Substitutions in an antibody Fv designed against an ester cyclase

The target is an ester cyclase from Actinomycetes: MEQRTLDTAPTPQQLLDGWLTLWNGVYTFADDLIAADFRLHAAMMDGSAGDAVRGPDALVDWIDQVRLAFTELVFSVEVGPITDRDHLVVRWVAVGTYGGGFPGATAPAGTAVRFTGIDILRIEDAKIAEYWVNSDMHVLLATLGVRI

The starting Fv, with heavy (HC) and light (LC) chains each numbered sequentially, is: VH: EVQLLESGGGLVQPGGSLRLSCAASGFSIYRQVMSWVRQAPGKGLEWVSSIIVIDDSKYYADSVKGRFTISRDNSKNTLYLQMNSLRAEDTAVYYCARFNYNRRTKKNLMDVWGQGTTVTVSS VL: QAVLTQPASLSASPGASASLTCTLRSGINVGDVNIYWYQQKPGSPPQYLLRYKSESKKQQGSGVPSRFSGSKDASANAGILLISGLQSEDEADYYCMIVRYMLIVFGGGTKLTVL

All structures and effects on binding are computed predictions, not measurements.

Round 1. The substitution is Y to W at LC position 101, and predicted binding is about on par with the starting design. Tryptophan keeps the contacts with target P10 and A126, reaches L33 and adds a backbone hydrogen bond to D32. LC K53 loses its hydrogen bond to target D31, which may offset these gains. The starting design remains the current lead.

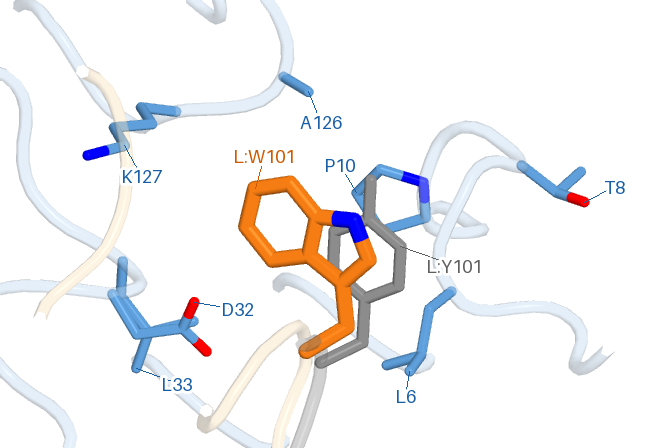
Y to W at LC position 101, with the old side chain gray, the new one orange and target residues, including P10, L33 and A126, blue. Throughout, dashed lines are the polar contacts of just the one model drawn; the text counts only contacts that most of the models share.

Round 2. When R to Y at HC position 31, K to I at HC position 106 and R to N at LC position 100 are introduced, predicted binding declines sharply. In the current lead, HC K106 forms a salt bridge with target D61, and LC R100 lies against target L6. The variant cannot be placed reliably, so the cause is unclear, and all three are dropped.

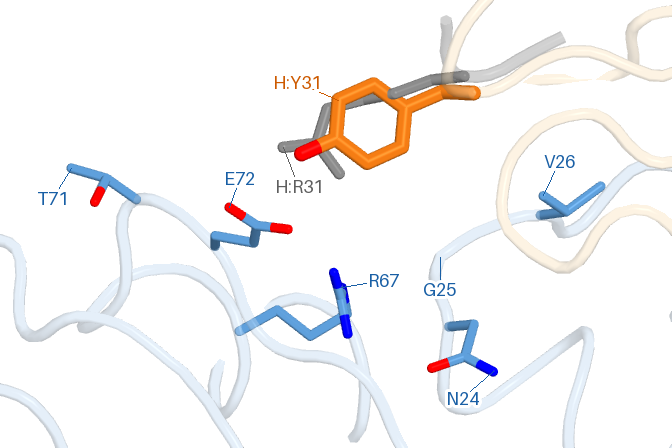
R to Y at HC position 31, with target R67, T71 and E72.

Round 3. According to the prediction, K to R at HC position 106 makes the binder better at holding the target. Both residues form a salt bridge with target D61, so the contacts alone do not explain the gain. Arginine's broad guanidinium group may pair more favorably with the carboxylate. This variant becomes the current lead.

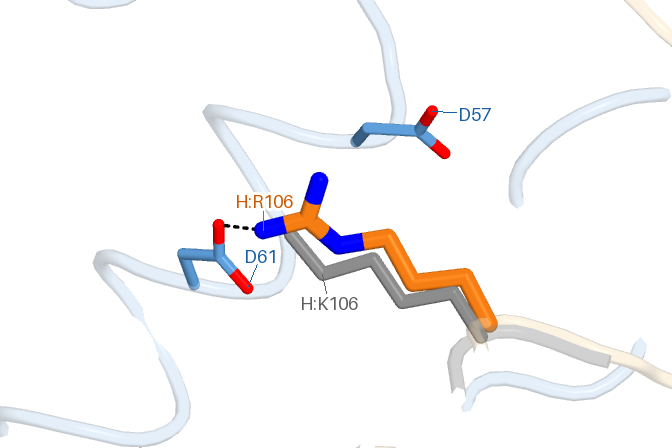
K to R at HC position 106, with target D57 and D61.

Round 4. With R to Y at HC position 103, N to G at HC position 108 and Y to F at LC position 101, expected binding is about level with the current lead. HC Y103 trades a salt bridge with target D64 for packing against Y27. HC G108 still hydrogen bonds to the backbone of target T28, while LC F101 keeps target P10 but loses A126. New contacts elsewhere, including a hydrogen bond from HC D55 to target N24, may compensate. None is kept.

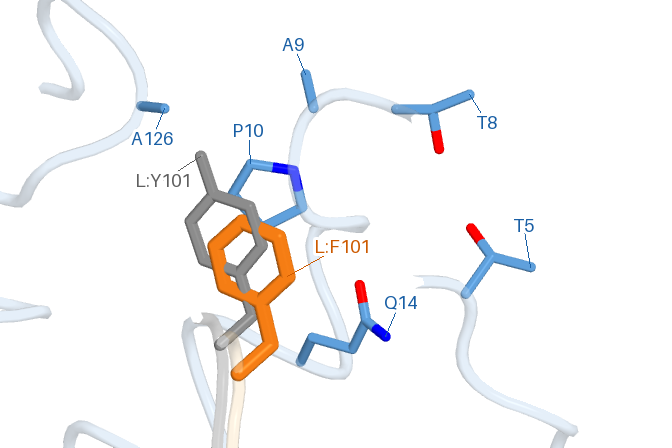
Y to F at LC position 101, with target T8, P10 and A126.

Round 5. When I to V at HC position 54 enters the current lead, modelled binding holds steady. Isoleucine rests against target N24, whereas the shorter valine only grazes N24 and V26, suggesting that this packing contributes little. Isoleucine stays.

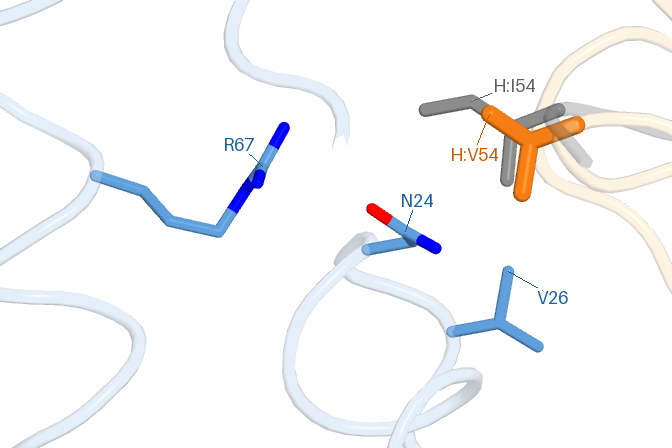
I to V at HC position 54, with target N24 and V26.

Round 6. The prediction is that Y to L at LC position 101 leaves the binder no better or worse at holding the target. Leucine retains target P10, gives up A126 and gains a backbone hydrogen bond to D32. An aromatic ring therefore appears dispensable here, but the substitution is not carried forward.

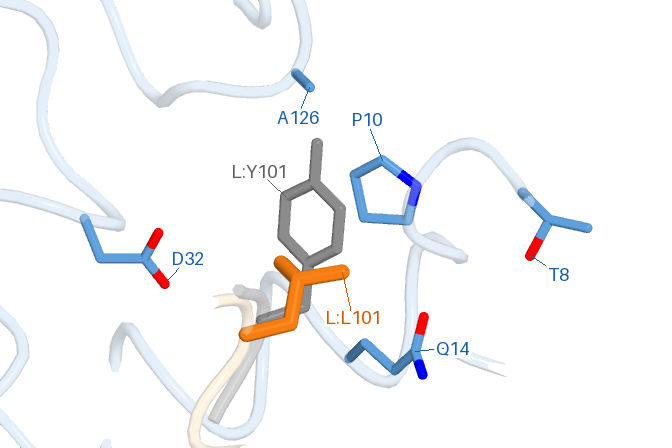
Y to L at LC position 101, with target P10, D32 and A126.

Round 7. The substitution is N to R at LC position 34, and the binder is predicted to be looser than the current lead. Asparagine hydrogen bonds to both target D31 and D32, while arginine forms a salt bridge with D31 alone. Links from LC D32 to target K127 and from LC K57 to target D57 also disappear. Despite its complementary charge, arginine may be too long for this site, and it is dropped.

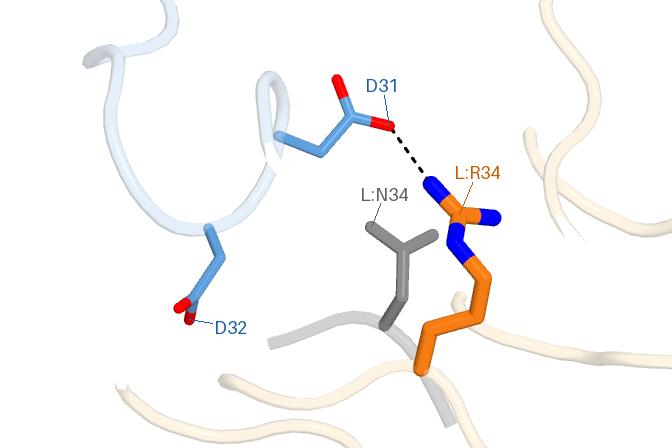
N to R at LC position 34, with target D31 and D32.

Round 8. When F to L at HC position 99, R to Y at HC position 103 and K to E at LC position 57 are combined, computed binding declines. HC L99 keeps target T28 but loses F29, and HC Y103 replaces the salt bridge to target D64 with a hydrogen bond. LC E57 puts a negative charge beside target D31 and D57, where lysine forms salt bridges, and the binder shifts on the target. Repulsion is a plausible contributor, though it is not isolated. The current lead stands.

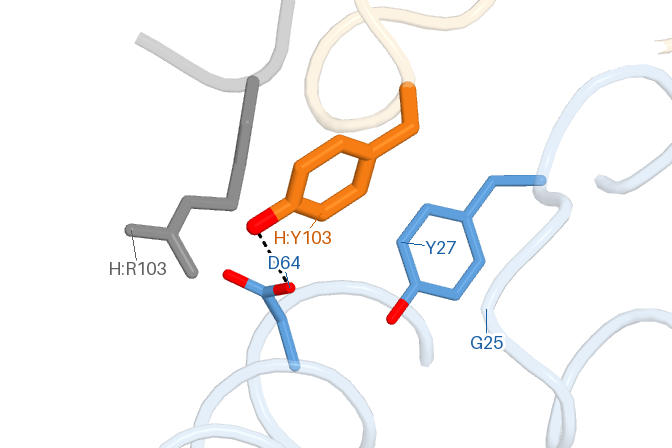
R to Y at HC position 103, with target Y27 and D64 and the old binder overlaid on the new pose.

Round 9. According to the prediction, R to Y at HC position 31, Y to L at HC position 101 and Y to F at LC position 101 make the binder far worse at holding the target. HC Y31 loses arginine's bonds to target T71 and E72, and HC L101 contacts target T28 instead of Y27 and V60. Nearby, HC F99 and HC N108 lose contacts with target T28, and HC R103 loses its salt bridge. LC F101 gains contacts, so the HC substitutions seem the likelier cause. All are discarded.

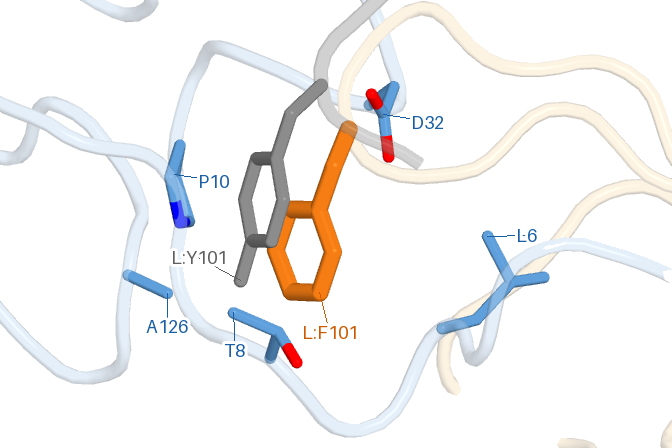
Y to F at LC position 101, with target L6, P10, D32 and A126.

Round 10. With R to I at HC position 103, the binder is expected to be tighter than the current lead. Isoleucine gives up the salt bridge with target D64 but packs against both D64 and V60. LC Y101 also gains a backbone hydrogen bond to target D32. Covering nonpolar target V60 may be worth more than an ion pair that competes with water. The substitution is carried forward.

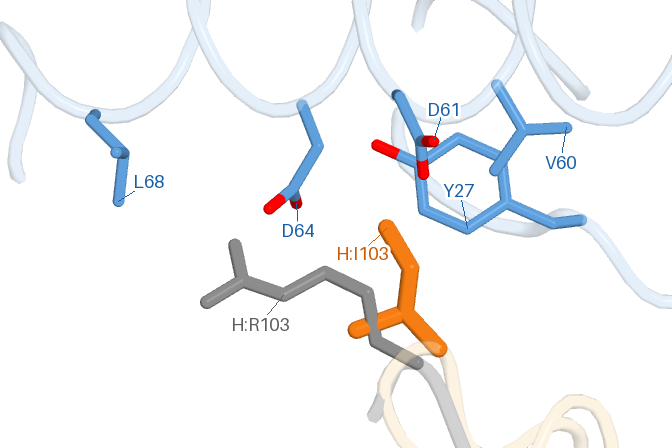
R to I at HC position 103, with target Y27, V60 and D64.

Round 11. When F to T at HC position 99 is introduced, predicted binding falls steeply. Both residues touch target T28, so the direct contact does not explain the drop. Elsewhere, LC K53 loses its salt bridge with target D31 and LC M102 leaves target L33, suggesting that the large ring supports the surrounding loops. Phenylalanine is retained.

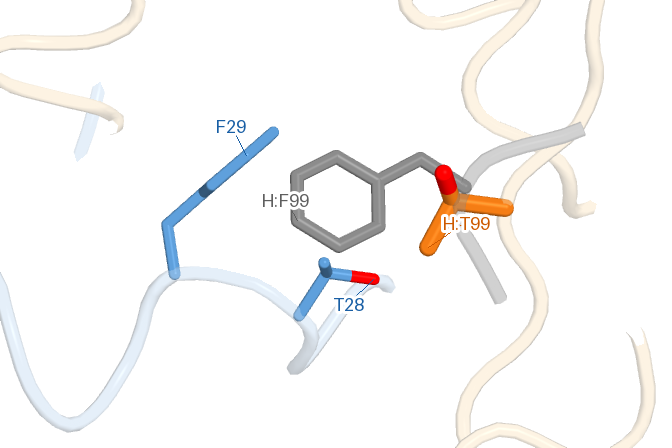
F to T at HC position 99, with target T28 and F29.

Round 12. In the prediction, I to V at HC position 52, S to V at HC position 57 and Y to F at LC position 101 give the binder a better hold on the target. HC V52 keeps target T21 and V26 but loses F29. HC V57 meets target D17, whereas serine only brushes T21. LC F101 extends its packing from target P10 to L6, T8, A9 and A126, perhaps because a ring without a hydroxyl suits this largely nonpolar patch. No single substitution can be credited, and all three join the current lead.

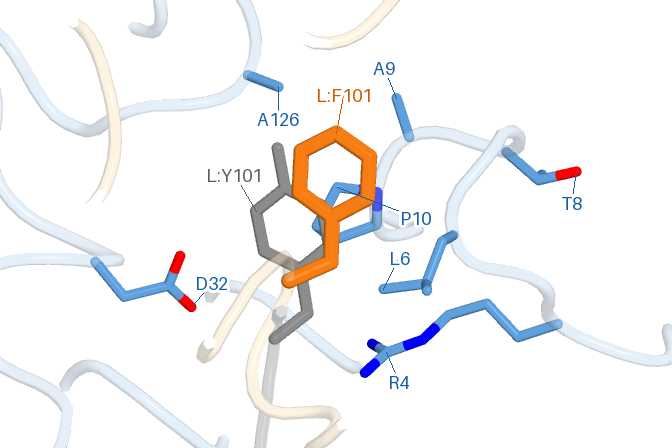
Y to F at LC position 101, with target L6, T8, A9, P10 and A126.

Round 13. The substitutions are V to I at HC position 52, V to T at HC position 57 and I to Y at HC position 103, and modelled binding is looser than in the current lead. HC I52 regains target F29, HC T57 stays against target D17, and HC Y103 adds target Y27 and D61. However, HC F99 loses its hydrogen bond to target T28, HC Y101 its packing against target V60, and HC R106 a salt bridge with target D57. The bulkier tyrosine may displace its loop neighbors, although its effect is not isolated. None is adopted.

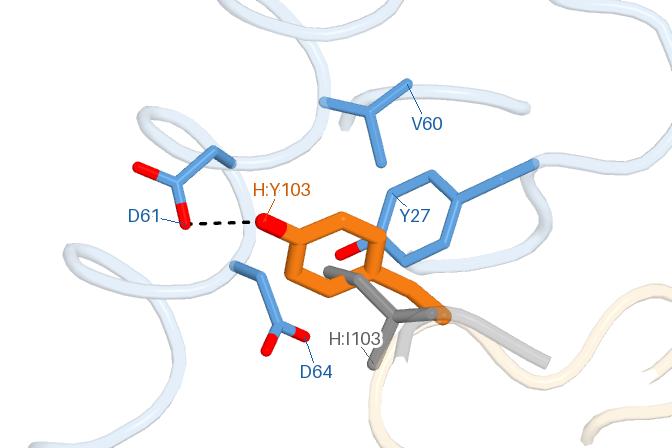
I to Y at HC position 103, with target Y27, V60, D61 and D64.

Round 14. When R to K at HC position 104 is introduced, computed binding is essentially unchanged. Neither side chain makes lasting contact with the target, and the charge is conserved. Arginine stays.

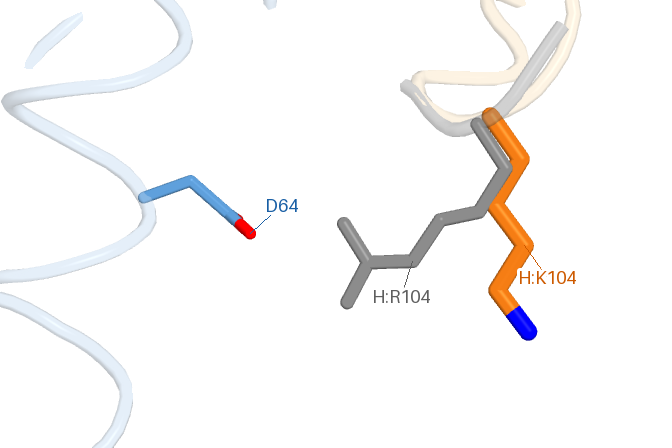
R to K at HC position 104, with target D64.

Round 15. According to the prediction, R to E at HC position 31 makes the binder worse at holding the target. Arginine sits near the like-charged target R67, but it hydrogen bonds to the backbone of T71 and forms a salt bridge with E72. Glutamate loses both bonds and only skims target V26. Those bonds apparently outweigh the repulsion, and arginine is kept.

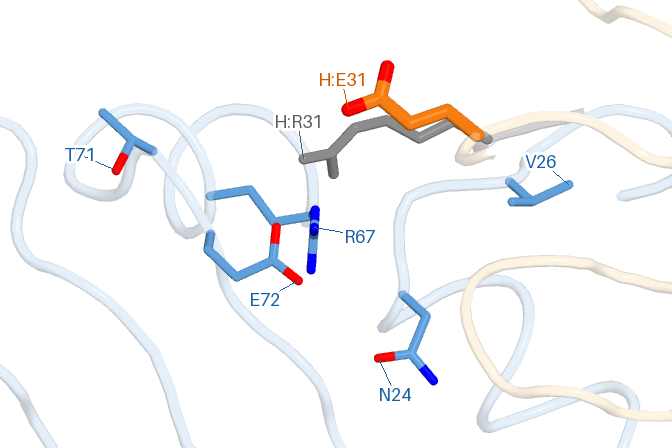
R to E at HC position 31, with target V26, R67, T71 and E72.

Round 16. With D to T at HC position 55, predicted binding roughly matches the current lead. A hydrogen bond to target T21 gives way to packing against N24. Near the target's N terminus, the HC gains contacts while the LC loses some, possibly balancing out. The substitution is not kept.

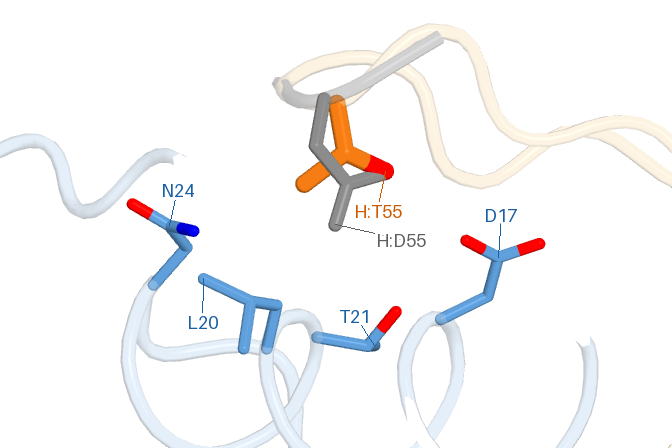
D to T at HC position 55, with target T21 and N24.

The best design comes from round 12 and is predicted to bind far better than the start. It carries HC V52, HC V57, HC I103, HC R106 and LC F101: VH: EVQLLESGGGLVQPGGSLRLSCAASGFSIYRQVMSWVRQAPGKGLEWVSSIVVIDDVKYYADSVKGRFTISRDNSKNTLYLQMNSLRAEDTAVYYCARFNYNIRTRKNLMDVWGQGTTVTVSS VL: QAVLTQPASLSASPGASASLTCTLRSGINVGDVNIYWYQQKPGSPPQYLLRYKSESKKQQGSGVPSRFSGSKDASANAGILLISGLQSEDEADYYCMIVRFMLIVFGGGTKLTVL

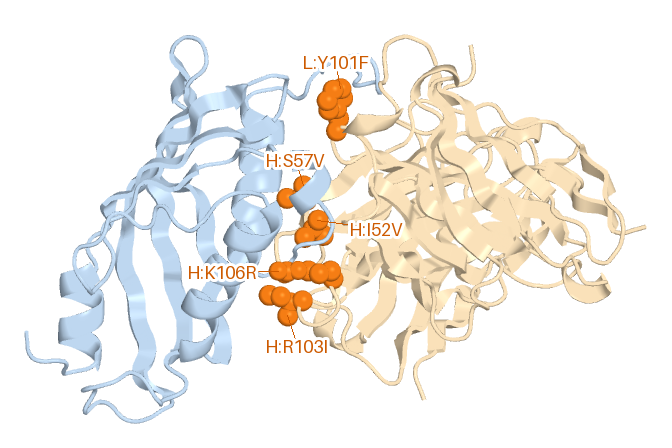
The final complex, with the target pale blue, the binder pale orange and side chains that differ from the start as orange spheres.

The predictions favor basic residues facing most of the target's contacted carboxylates: HC R31 at target E72, HC R106 at target D57 and D61, and LC K53 and LC K57 at target D31. Charge matching has limits, since a short polar asparagine is preferred to arginine at LC position 34, and isoleucine to arginine at HC position 103, beside target V60.

For packing, they favor HC F99 against target T28 and, less certainly, HC Y101 against target Y27 and V60. LC position 101 accepts several large hydrophobic residues at target P10, with phenylalanine part of a gain only alongside valines at HC positions 52 and 57. HC positions 54, 55 and 104 tolerate the substitutions tried.

The predictions disfavor a small polar residue at HC position 99, an acidic one at HC position 31 and probably at LC position 57, and extra bulk that makes contacts at the expense of its neighbors.